# Side-chain swaps in an antibody Fv against a proline-tRNA ligase domain

The target is a proline-tRNA ligase class II C-terminal domain-containing protein from the FCB group.

Target sequence: MKIQDNILKKALDYRDTHITKVNSYAEFKEVLENKGGFVLAHWDGTPETEAAIQEETKATIRCIPLDSKKEDGVCIYSGKPSTQRVLFAKAY

Starting Fv, numbered sequentially along each chain: VH: EVQLVQSGAEVKKPGSSVKVSCKASGYTIKYDNIHWVRQAPGQSLEWIGYIIAHTGVTDYNQKFKNRATLTVDNPTNTAYMELSSLRSEDTAFYYCVNLYLNRSYWGQGTLVTVSS VL: DIQLTQSPSTLSASVGDRVTITCRASESLTDDYSDDLTWFQQKPGKAPKLLMYAADGLASGVPSRFSGSGSGTEFTLTISSLQPDDFATYYCQQEKAGRLSFGQGTKVEVK

All structures and binding effects here are computed, not measured.

## Heavy N33->S, light D35->E and light A97->W

Light A97 rests against target G73, heavy N33 grazes N23 and S24, and light D35 has no steady partner. This candidate is computed to bind far more weakly than the starting design, which remains the incumbent, or best so far. No reliable pose emerges. Tryptophan may crowd G73, but no swap is tested alone.

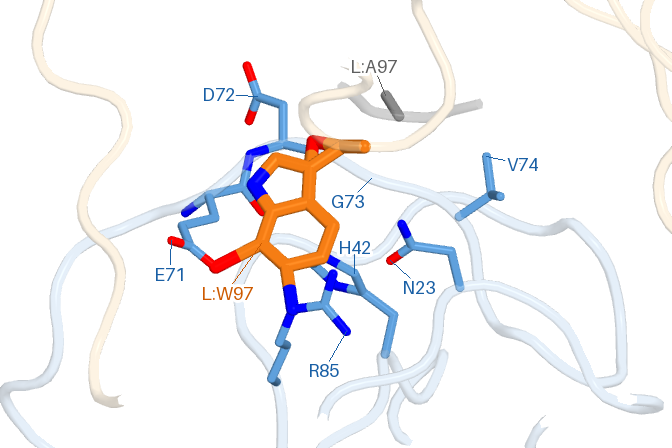
Light A97->W near target D72, G73 and V74, with the old side chain gray, the new one orange and the target blue. Here and below, any dashes link polar atoms that lie close in one sampled model; the text follows the consensus of the predictions, so the two can differ.

## Heavy Y31->E

In CDR-H1, Y31 lies against target Y25. The swap weakens predicted binding. Glutamate forms a salt bridge with target K29 but leaves Y25, suggesting that the charge pair cannot replace aromatic packing.

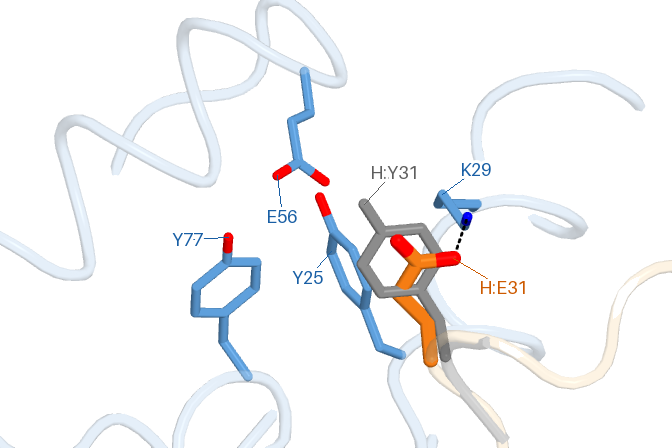
Heavy Y31->E with target Y25 and K29.

## Heavy H54->V

H54, in CDR-H2, contacts target Y77 and hydrogen-bonds to its backbone. The modelled effect is strongly unfavorable. Valine only brushes Y77, and heavy V57 loses target G79. A short, nonpolar side chain cannot supply the hydrogen bond, which probably helps anchor this loop.

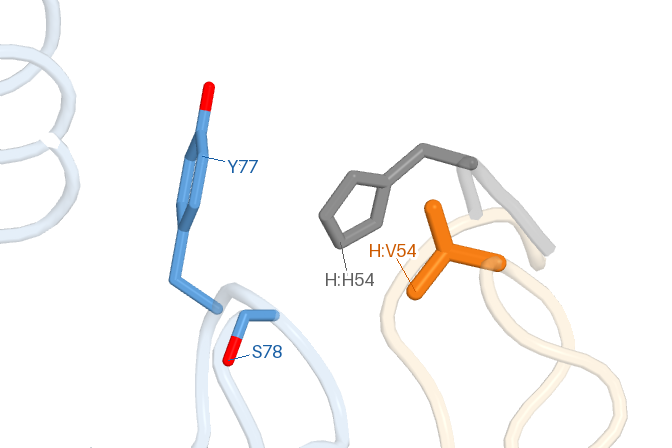
Heavy H54->V with target Y77 and S78.

## Heavy Y100->E

Y100, in CDR-H3, covers target A26 and E27. Judged against the incumbent, this candidate's predicted hold is looser. Glutamate still touches E27 but brings negative charge near target E30, so repulsion is a likely cause. Heavy V57 again loses G79.

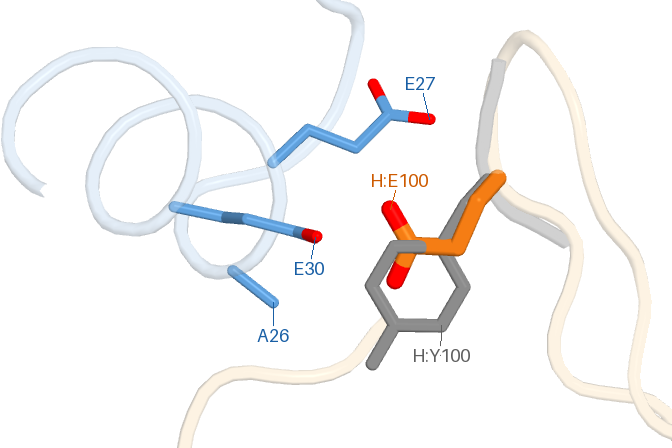
Heavy Y100->E with target A26, E27 and E30.

## Heavy L99->Y

L99, also in CDR-H3, only skims target E27. Predicted affinity shows no real departure from the incumbent. Tyrosine skims E27 too, so its ring apparently adds little, although heavy L101 now leans on E27. The swap is not kept.

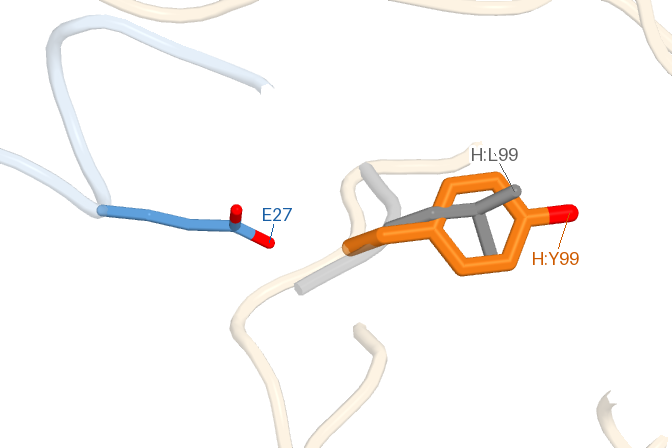
Heavy L99->Y with target E27.

## Heavy Y31->F, heavy D32->E and light A97->G

Heavy Y31 meets target Y25, heavy D32 grazes A26, and light A97 meets G73. Computed binding is essentially unaltered, and the incumbent stays. F31 contacts Y25, A26 and K29, with a backbone hydrogen bond to A26. E32 settles against A26, while G97 skirts D72 through V74. The tyrosine hydroxyl seems dispensable, though the swaps could offset one another.

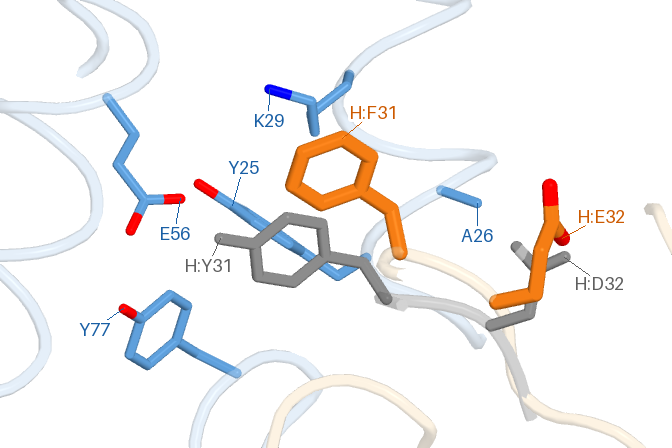
Heavy Y31->F and D32->E with target Y25, A26 and K29.

## Heavy Y100->L, L101->V and R103->N

In CDR-H3, Y100 covers target A26 and E27, the L101 backbone hydrogen-bonds to E27, and R103 pairs with E30. Together the swaps are predicted to weaken binding. L100 and V101 preserve their predecessors' contacts, and V101 adds packing with T20 and E27, but N103 has no steady partner. The lost salt bridge is a plausible, unisolated cause.

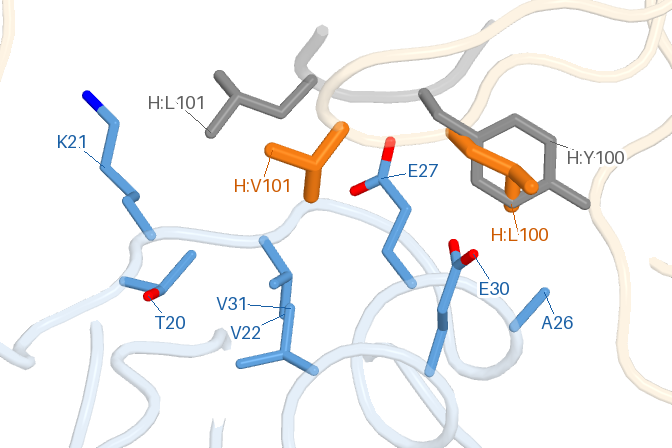
Heavy L101->V and Y100->L with target T20, A26, E27 and E30.

## Heavy D32->F, N33->V and H54->W

D32 grazes target A26, N33 grazes N23 and S24, and H54 hydrogen-bonds to Y77. The prediction for this combination is highly unfavorable. Added bulk and lost polar groups could both matter, but without a dependable pose, contacts cannot explain the result.

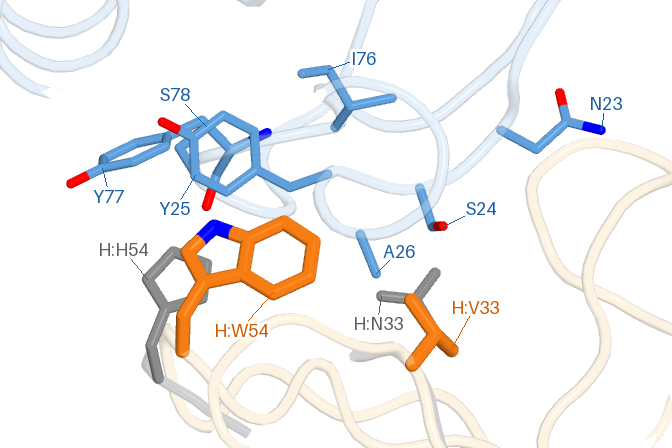
Heavy H54->W and N33->V, laid onto the earlier pose, with target N23, S24 and Y77.

## Heavy Y31->V

The incumbent's Y31 still lies against target Y25. With valine, the modelled hold is looser. V31 makes no lasting target contact, suggesting that hydrophobicity is insufficient without a ring's reach.

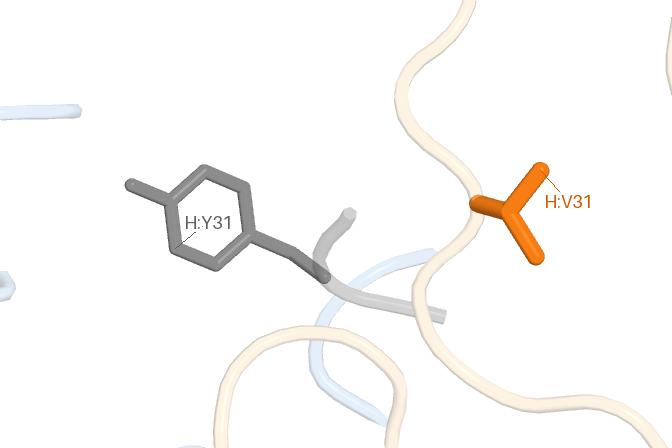
Heavy Y31->V, with the old binder laid onto the new pose and no target residue close enough to draw.

## Heavy Y100->R, light K96->H and light A97->G

Heavy Y100 covers target A26 and E27. In CDR-L3, K96 brushes D72 and A97 meets G73. Predicted affinity improves, and this candidate becomes the incumbent with all three swaps.

R100 forms a salt bridge with E30, while H96 and G97 touch the E71 to G73 stretch only lightly. Heavy D32 gains packing with A26, and heavy L101 with E27 and E30. Positive charge plausibly suits this acidic helix face, though the credit cannot be divided here.

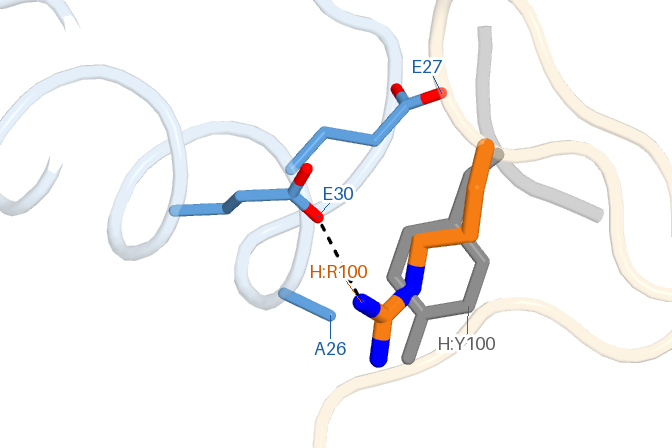
Heavy Y100->R with target A26, E27 and E30.

## Heavy L99->N

L99 makes only glancing contact with target E27. Computed binding is tighter, and N99 joins the incumbent. Asparagine touches E27 just as lightly, so its contacts leave the gain unexplained.

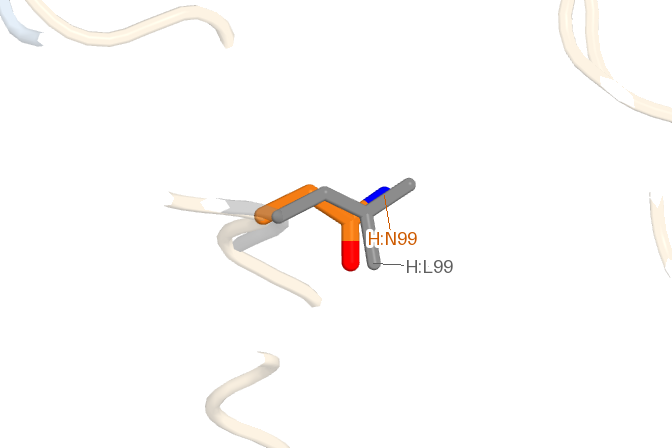
Heavy L99->N, with no target residue close enough to draw.

## Light Y33->F

Y33, in CDR-L1, sits against target L40. The swap leaves predicted binding about as it is and is not kept. Phenylalanine also reaches L12 and I19, but light G97 loses the backbone hydrogen bond it makes to D72 in the incumbent. These changes may cancel.

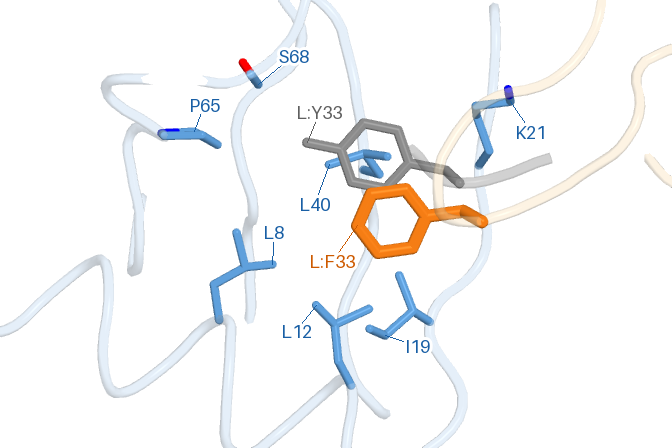
Light Y33->F with target L12, I19 and L40.

## Heavy R100->N

R100 contacts target A26 and pairs with E30. The computed effect is severely unfavorable. Asparagine merely brushes E27 and E30, and heavy D32 loses A26. This isolated swap suggests that arginine's length and charge matter greatly, consistent with the penalty for glutamate here.

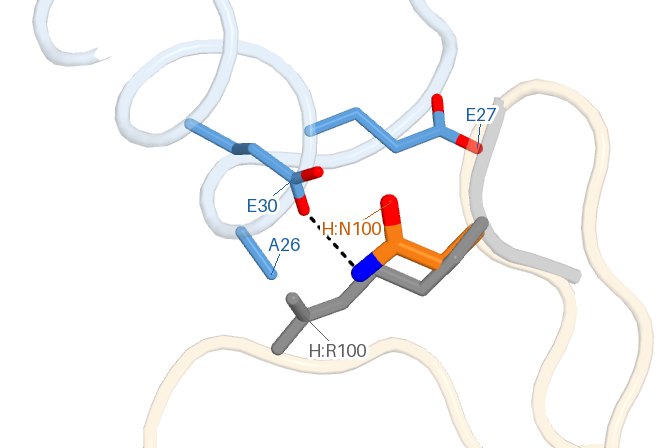
Heavy R100->N with target A26, E27 and E30.

## Heavy Y31->D, heavy R103->H and light T30->I

In the incumbent, heavy Y31 contacts target Y25, A26 and K29, heavy R103 pairs with E30, and light T30 grazes K69. This candidate's predicted hold is looser.

D31 retains Y25 and A26 and forms a salt bridge with K29, while light I30 and D32 gain hydrogen bonds to K69. However, H103 has no steady partner, and heavy D32 loses A26. Giving up the ring and the E30 pairing may outweigh the new bonds.

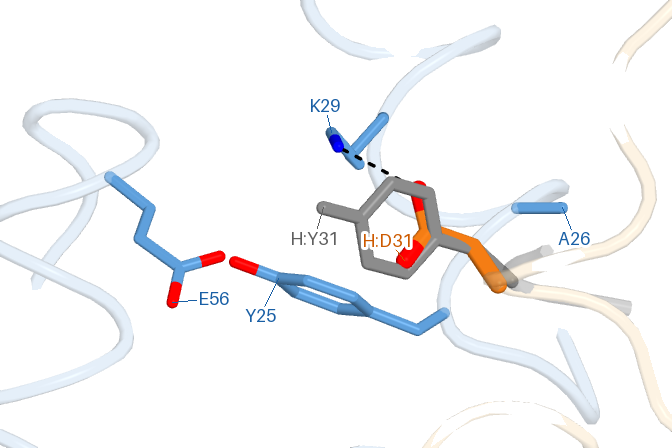
Heavy Y31->D with target Y25, A26 and K29.

## Heavy L101->R, light T30->N and light S34->R

Heavy L101 nestles against target E27, E30 and V31. Light T30 grazes K69, and light S34 hydrogen-bonds to K21. Predicted affinity declines from the incumbent.

R101 keeps the backbone bond to E27 but trades leucine's packing for T20, approaching the positive K35. N30 still grazes K69, and R34 bonds to K21 through its backbone. Light Y33 gains R15 and light D36 gains N23, while light G97 loses its D72 bond. Lost packing and arginines placed near lysines may both contribute.

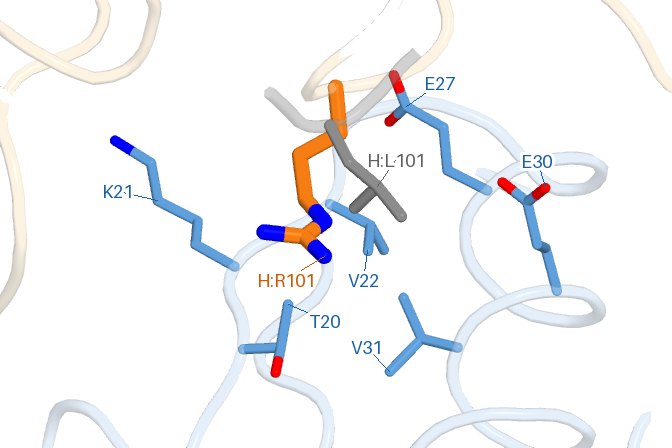
Heavy L101->R with target T20, E27, E30 and V31.

## What this target wants from a binder

The best design carries heavy L99->N and Y100->R with light K96->H and A97->G. It is predicted to bind far better than the start, with a confidently modelled interface.

Final sequence: VH: EVQLVQSGAEVKKPGSSVKVSCKASGYTIKYDNIHWVRQAPGQSLEWIGYIIAHTGVTDYNQKFKNRATLTVDNPTNTAYMELSSLRSEDTAFYYCVNNRLNRSYWGQGTLVTVSS VL: DIQLTQSPSTLSASVGDRVTITCRASESLTDDYSDDLTWFQQKPGKAPKLLMYAADGLASGVPSRFSGSGSGTEFTLTISSLQPDDFATYYCQQEHGGRLSFGQGTKVEVK

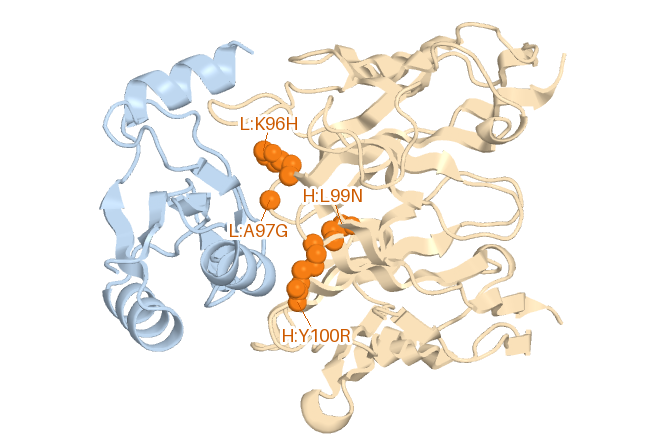
The final complex, with the target pale blue, the binder pale orange and the changed side chains as orange spheres.

Along the target's helix, the predictions favor an aromatic ring at heavy 31 beside Y25, arginines at heavy 100 and 103 for E30, and a nonpolar heavy 101 near E27 and V31. Support for 101 and 103 comes only from combined swaps. Heavy H54 is favored for its contact and hydrogen bond with Y77, and heavy N99 for reasons that remain unclear.

On the light chain, the model pairs acidic D31 and D36 with target K21, although these go untested. Either tyrosine or phenylalanine suits light 33 beside L40, and G97 bonds through its backbone to D72.

The predictions argue against acidic or short side chains at heavy 31 and 100, against replacing the heavy H54 ring with valine and, more tentatively, against tryptophan at light 97 or arginines near the target's lysines.